User: The target is Gem-associated protein 7: MKSESNDDQLSSKQDARAKLRESFLKAVNSLHGESCSIFTYEQSKLTGTFSSWKPDGSEVLIHDMKTPANIVMTSALLRTPDILAIQFDNPVVLKI

The starting antibody Fv, numbered sequentially along each chain, is: VH: EVQLVQSGAEVKKPGSSVKVSCKASGGIFSKYPISWVRQAPGQGLEWMGVIKLRLGFIDYAQKFQGRVTITADESTSTAYMELSSLRSEDTAVYYCARMLLKDNTRFIDYWGQGTLVTVSS VL: NFMLTQPHSVSESPGKTVTISCTRSSGGDFELVVQWYQQRPGSAPTTVIYRNSNRPSGVPDRFSGSIDSSSNSASLTISGLKTEDEADYYCQSFDVPNLANVFGGGTKLTVL

Backbone model:
């Protein structure tokens, strides 16, 4: 009979969390092309078209992003820690 | 030391405009949004709007949209709030307030001393 | 927009503890995040709590804040009351969808 050490169990839990995060990001990336509003911790609202969330979860790519100053950026990378929420304009179905 | 020093008290007639100044010291002026908050006699605090210099935009409370204009002059580290078409109900102490972002929360960390604006016939 | 409701006044004796409530009328789609401001008579407000429970530098630890998500409310608690705590207290939150700051109506604390 084989038993796992404490280090093996910690590594196995870290692997499981990584797989869950990857699965979540893949599911969210199915929202490519959907219109959204992005609320920031700076208390601003950005609007645009969701493109993708970086695989490491660090950044979100938004196309045709409009700022509160009415500046339109064809492509914008937003740092995930600056994002309070992303609200999609229409109901969407995630394909997991 | 952070300080927000406002212009002195004003007495105005109905239908006129008032422009209150708020000079900031002790920090990088453009880093911090400046909110304007008023308080009618014996009443509570009422948010009017904010200027966010680093982001290049201004938000106004819906109640004041069209009557309030918030501006700033970076060279003098001074924010301004102008309220037009004054009515007696606009009699209040007007505060400027610096907004700090800390722990993912934007909140007021310093208040000006207030400017009393009295609107009377 | 939502509203923040506070009791009109509260009173308590020196050395005792008082709790001031702040209830959000609606807006359950976003986490309730509350700031508390103290305004002594004739003075500008000052910040005593941010983000529900955090004290800015210089605020005594007898000031504490809490949140109750199930009742959509926040509380400011002042223990070991001192006469200098006699003031008006305002809660404030941010209305995320409307990009607006909302203040409660204020609570007058009397220290008898």
């Amino acid at each position: 009979m084989k038993s796992e050490s404490n280090d093996d169990q910690l590594s196995s839990k870290q692997d499981a969390r990584a797989k869950l995060r990857e699965s979540f990001l893949k599911a969210v990336n199915s929202l490519h092309g959907e219109s959204c509003s992005i609320f920031t911790y700076e208390q601003s609202k950005l609007t645009g078209t969701f493109s993708s969330w970086k695989p490491d979860g660090s950044e979100v790519l938004i196309h045709d992003m409009k700022t509160p100053a009415n500046i339109v950026m064809t492509s914008a990378l937003l740092r995930t820690p600056d994002i309070l929420a992303i609200q999609f304009d229409n109901p969407v179905v995630l394909k997991i | 030391e952070v300080q927000l020093v406002q212009s002195g008290a004003e007495v105005k007639k109905p239908g006129s405009s008032v422009k209150v100044s708020c000079k900031a010291s002790g920090g990088i002026f453009s880093k911090y949004p400046i909110s304007w908050v008023r308080q009618a006699p014996g009443q509570g605090l009422e948010w009017m709007g904010v200027i966010k210099l680093r982001l290049g935009f201004i938000d106004y409370a819906q109640k004041f949209q069209g009557r309030v204009t918030i501006t700033a002059d970076e060279s003098t580290s001074t924010a301004y709030m102008e309220l037009s078409s004054l009515r007696s109900e606009d009699t209040a102490v007007y505060y400027c307030a610096r907004m700090l972002l800390k722990d993912n929360t934007r909140f007021i960390d310093y208040w000006g001393q207030g400017t009393l604006v009295t609107v009377s016939s | 927009n939502f509203m923040l409701t506070q009791p009109h006044s509260v009173s308590e004796s020196p050395g005792k503890t008082v709790t001031i409530s702040c209830t959000r009328s609606s807006g359950g789609d976003f986490e309730l995040v509350v700031q508390w401001y103290q305004q002594r008579p004739g003075s500008a407000p000052t910040t005593v709590i941010y983000r529900n429970s955090n004290r800015p530098s210089g605020v005594p630890d007898r000031f504490s804040g809490s949140i109750d998500s199930s009742s959509n409310s926040a509380s400011l608690t002042i223990s070991g009351l001192k006469t200098e705590d006699e003031a008006d207290y305002y809660c404030q939150s941010f209305d995320v969808p409307n990009l607006a700051n909302v203040f409660g109506g204020g609570t007058k604390l009397t220290v008898l």

All structures and changes in binding here are predictions, not measurements.

What does VH R106L do? In CDR-H3, R106 forms a salt bridge with target E42 and rests against Q43.

Expert: It is expected to help, and this design becomes the current lead. L106 lies against target E42 and Q43, with a backbone hydrogen bond to Q43. VH L55 also meets target E42, and VL L99 meets target F39. Closer packing may outweigh the lost salt bridge.

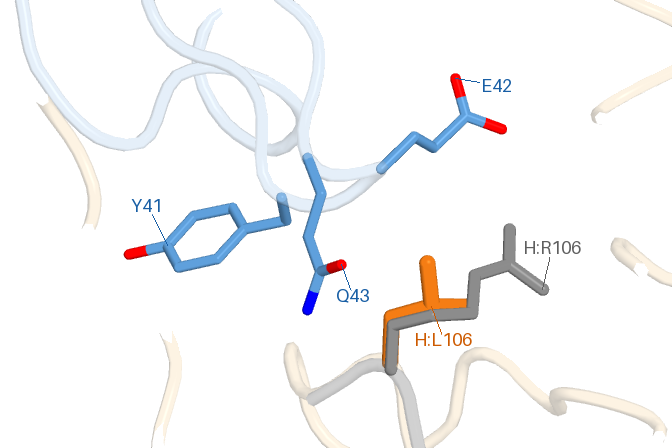
VH R106L, with the old side chain gray, the new one orange, and target Y41, E42 and Q43 blue. Throughout, dashed lines are the polar contacts of just the one model drawn; the description keeps to bonds found in a majority of the models.

User: VL F94, in CDR-L3, sits against target Q43. What about F94T?

Expert: The modelled interaction gets weaker than the current lead's. No reliable pose emerges, so the new contacts are unknown, but threonine may be too small to cover Q43.

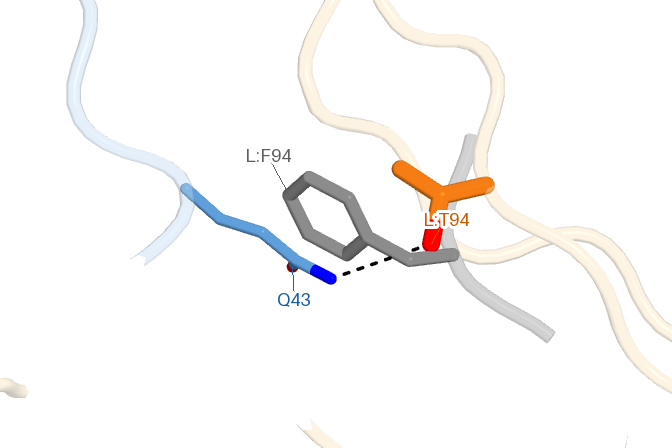
VL F94T beside target Q43.

User: And VL F94N, at that same contact with target Q43?

Expert: This design is predicted to bind far worse. Its placement is also uncertain, though a small polar amide is plausibly a poor substitute for a broad nonpolar ring.

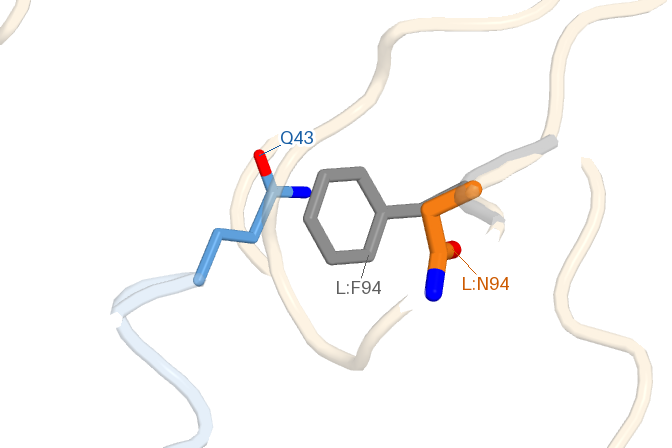
VL F94N, overlaid on the current lead's pose, with target Q43.

User: What if VL F94W changes the ring facing target Q43?

Expert: That is computed to be unfavorable, so F94 stays. Tryptophan still touches Q43, and the contacts don't explain the difference. Its larger ring may fit less comfortably.

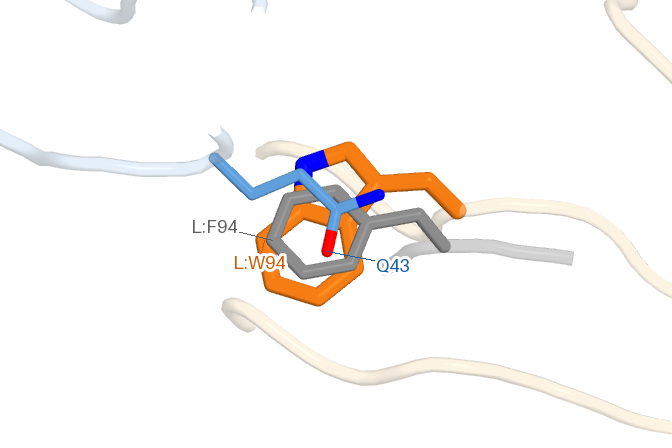
VL F94W next to target Q43.

User: In CDR-H3, VH N104 leans on target Y41. How does N104R fare?

Expert: It is predicted to bind better and joins R106L in the current lead. R104 keeps Y41, reaches target P81 and hydrogen-bonds to its backbone, probably thanks to its length. Elsewhere, VH R54 gains a salt bridge with target E42 and VL F30 meets target L84, while VL L99 leaves target F39.

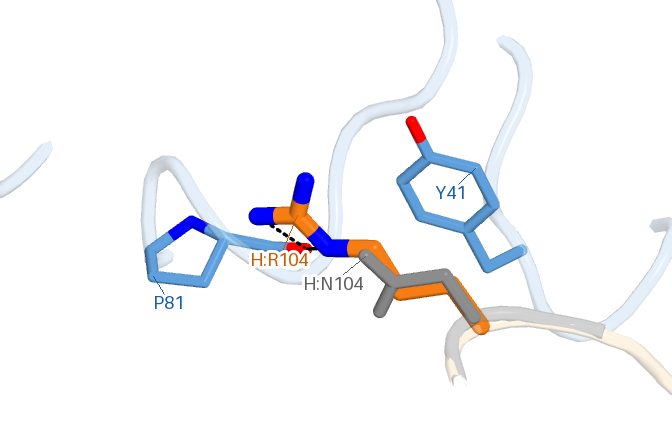
VH N104R with target Y41 and P81.

User: VH K52, in CDR-H2, hydrogen-bonds to the backbone of target E42 and Q43. What happens with K52R?

Expert: Predicted binding is about the same, so the current lead stands. Arginine lies against Q43 and keeps that backbone bond but drops the one to E42, and VH L101 loses target Y41. The gains and losses may cancel.

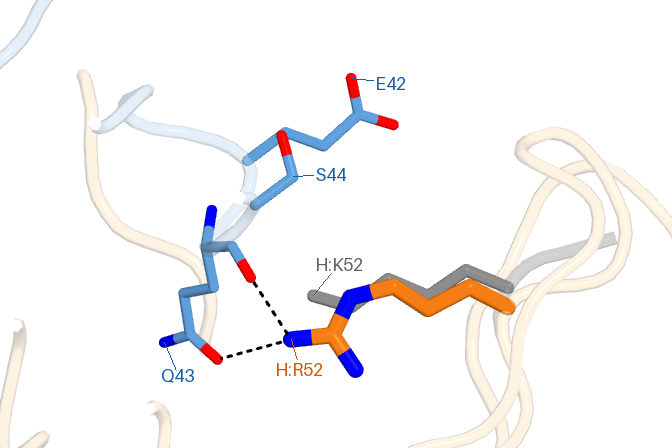
VH K52R near target E42, Q43 and S44.

User: What about VH L101Y? This CDR-H3 leucine contacts target Y41 and E42.

Expert: The replacement is expected to hurt. Tyrosine keeps both contacts, but target E42 loses its salt bridge with VH R54 and its packing with VH L55. The bulkier ring may displace those neighbors.

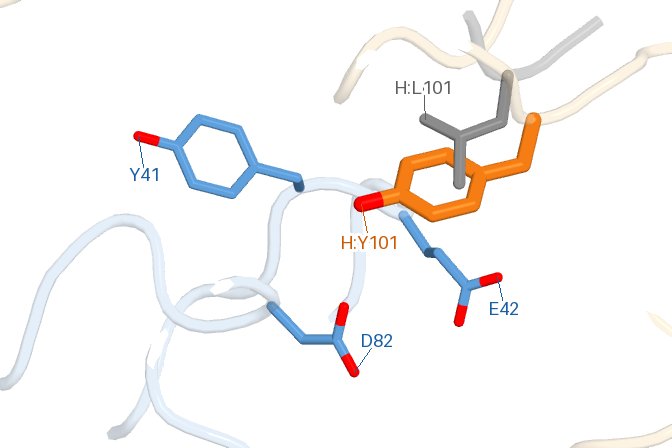
VH L101Y with target Y41, E42 and D82.

User: VH R104 spans target Y41 and P81 and bonds to the P81 backbone. What does R104Q do?

Expert: The modelled interaction gets much weaker. Glutamine retains Y41 and the hydrogen bond but no longer packs against P81. Arginine's reach or charge may matter, although that lost contact hardly explains so large an effect.

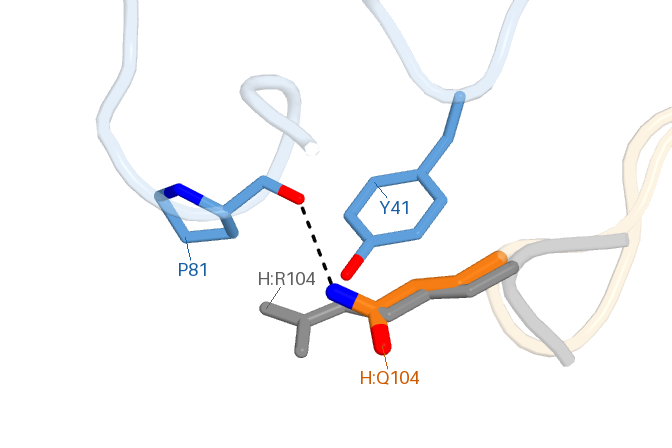
VH R104Q alongside target Y41 and P81.

User: And VH L101P, where leucine rests on target Y41 and E42?

Expert: It is computed to be unfavorable, so L101 stays. Proline loses Y41 and only grazes E42, which also loses VH L55, while VL F30 shifts from target L84 to A85. Proline is probably too short and may reshape the loop.

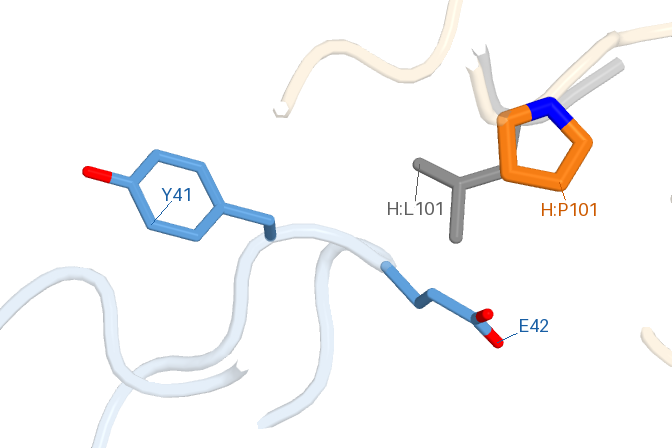
VH L101P beside target Y41 and E42.

User: In the current lead, VH F57 of CDR-H2 lies against target P68. How does F57I compare?

Expert: Little changes in predicted binding, and F57 is kept. Isoleucine touches target S44 as well as P68, suggesting that a nonpolar side chain can serve here without being aromatic.

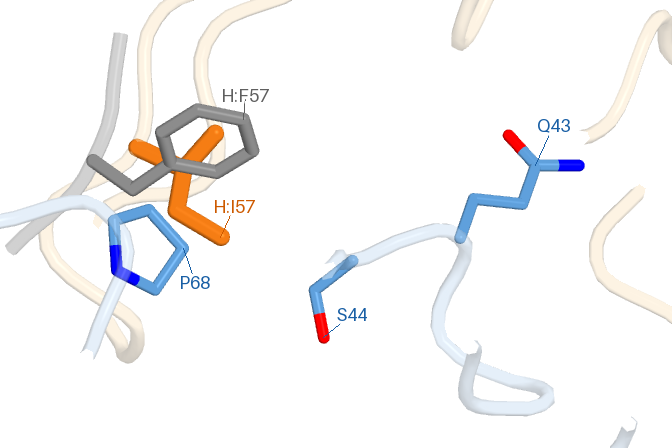
VH F57I near target Q43, S44 and P68.

User: What if VH R104H replaces the arginine that engages target Y41 and P81?

Expert: This design is predicted to bind worse. Histidine holds Y41 but loses both the packing and the hydrogen bond at P81, likely because it is shorter. The salt bridge between VH R54 and target E42 also disappears. R104 stays.

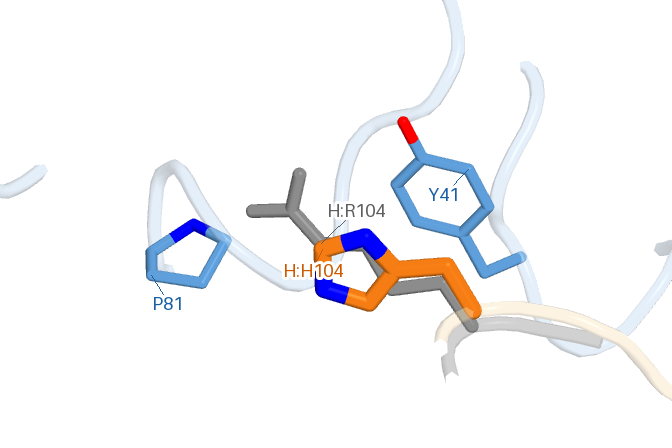
VH R104H with target Y41 and P81.

User: VH G56, in CDR-H2, just brushes target A69. What about G56R?

Expert: It is computed to be roughly neutral and is not carried forward. Arginine only skims target A69 and I71, so this position probably lies at the rim of the interface.

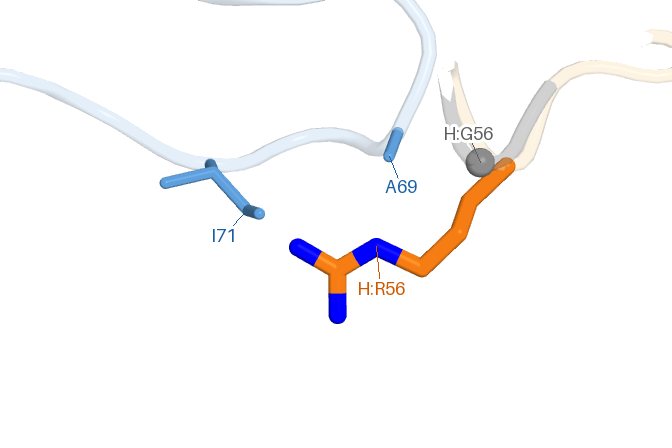
VH G56R beside target A69 and I71.

User: How does VH K52H fare, given the lysine's hydrogen bonds to the backbone of target E42 and Q43?

Expert: The modelled interaction gets stronger, and the current lead becomes VH K52H+N104R+R106L. Histidine gives up both bonds and makes only faint contact with E42. VH L106 picks up packing against target E42, while VL L99 loses target S44. The contacts offer no clear explanation, though a compact, mostly neutral residue may let its neighbors settle.

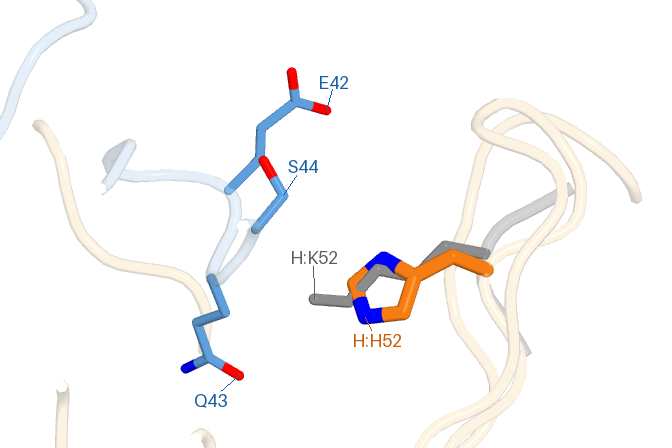
VH K52H with target E42, Q43 and S44.

User: VH L106 sits against target E42 and Q43, with a backbone hydrogen bond to Q43. What does L106P do?

Expert: It is expected to hurt a great deal. Proline still touches Q43, but the E42 contact and the hydrogen bond are gone. Its missing backbone NH and restricted geometry are likely causes.

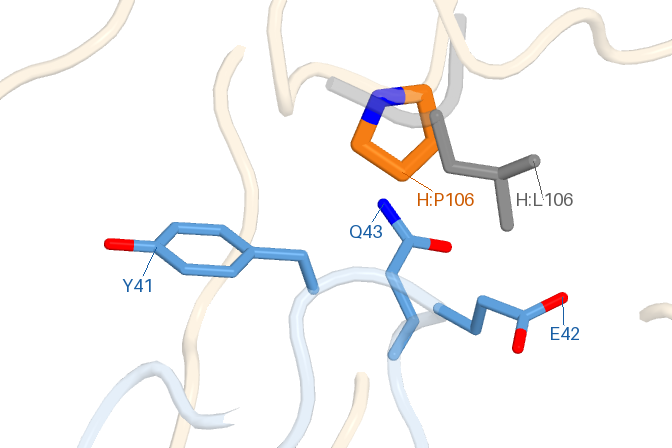
VH L106P near target Y41, E42 and Q43.

User: And VH L55S, in CDR-H2, where leucine lies against target E42?

Expert: Predicted binding is far worse. There is no dependable pose to read contacts from, but serine may be too small and polar to cover the hydrocarbon stem of E42.

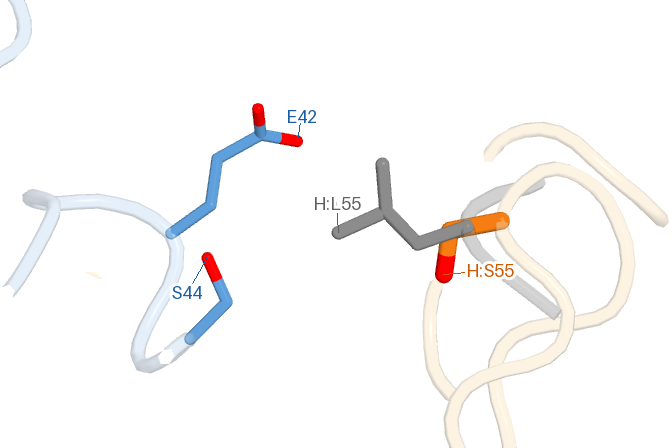
VH L55S, overlaid on the current lead's pose, with target E42 and S44.

User: VL L99, in CDR-L3, contacts target K45. What happens with L99Q?

Expert: The modelled interaction stays about as strong, so L99 remains. Glutamine touches target S44 and K45 and hydrogen-bonds to the K45 backbone. VL F30 gains target F39, while VH L106 loses target E42. That loss, or the cost of stripping water from an amide, may offset the new bond.

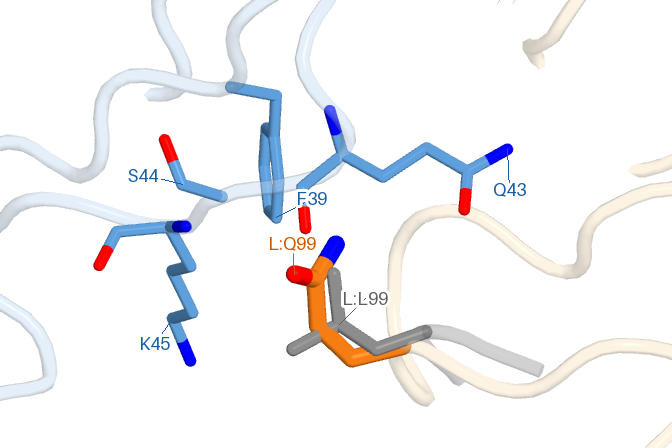
VL L99Q with target F39, Q43, S44 and K45.

User: Which design ranks highest overall?

Expert: VH K52H+N104R+R106L, with VL unchanged. It is predicted to bind far better than the start, with moderate confidence in the modelled interface.

Its sequence is: VH: EVQLVQSGAEVKKPGSSVKVSCKASGGIFSKYPISWVRQAPGQGLEWMGVIHLRLGFIDYAQKFQGRVTITADESTSTAYMELSSLRSEDTAVYYCARMLLKDRTLFIDYWGQGTLVTVSS VL: NFMLTQPHSVSESPGKTVTISCTRSSGGDFELVVQWYQQRPGSAPTTVIYRNSNRPSGVPDRFSGSIDSSSNSASLTISGLKTEDEADYYCQSFDVPNLANVFGGGTKLTVL

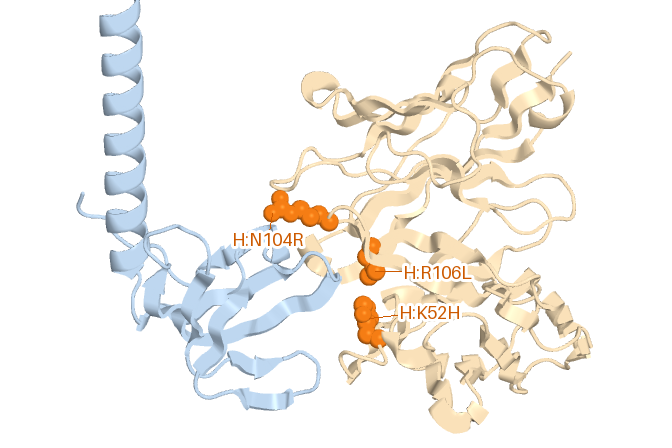
The whole complex, with the target pale blue, the binder pale orange, and VH H52, R104 and L106 as orange spheres.

User: What does this target want from a binder?

Expert: The predictions favor close packing around target Y41, E42 and Q43. Leucines at VH 55, 101 and 106 surround E42 while VH R54 pairs with its charge, and VH L106 adds a backbone hydrogen bond to Q43. VH 104 does best with arginine, which reaches from target Y41 to P81, and VH 52 favors histidine over lysine or arginine.

In VL, position 94 favors phenylalanine against target Q43. VL V96 covers target F39 and L84, and VL F30 also touches L84, though neither is varied here. VH 56, VH 57 and VL 99 each tolerate the one replacement tried.

The predictions argue against small polar residues at VH 55 or VL 94, larger rings at VH 101 or VL 94, proline at VH 101 or 106, and shorter side chains at VH 104. An extra hydrogen bond or salt bridge does not by itself ensure better predicted binding.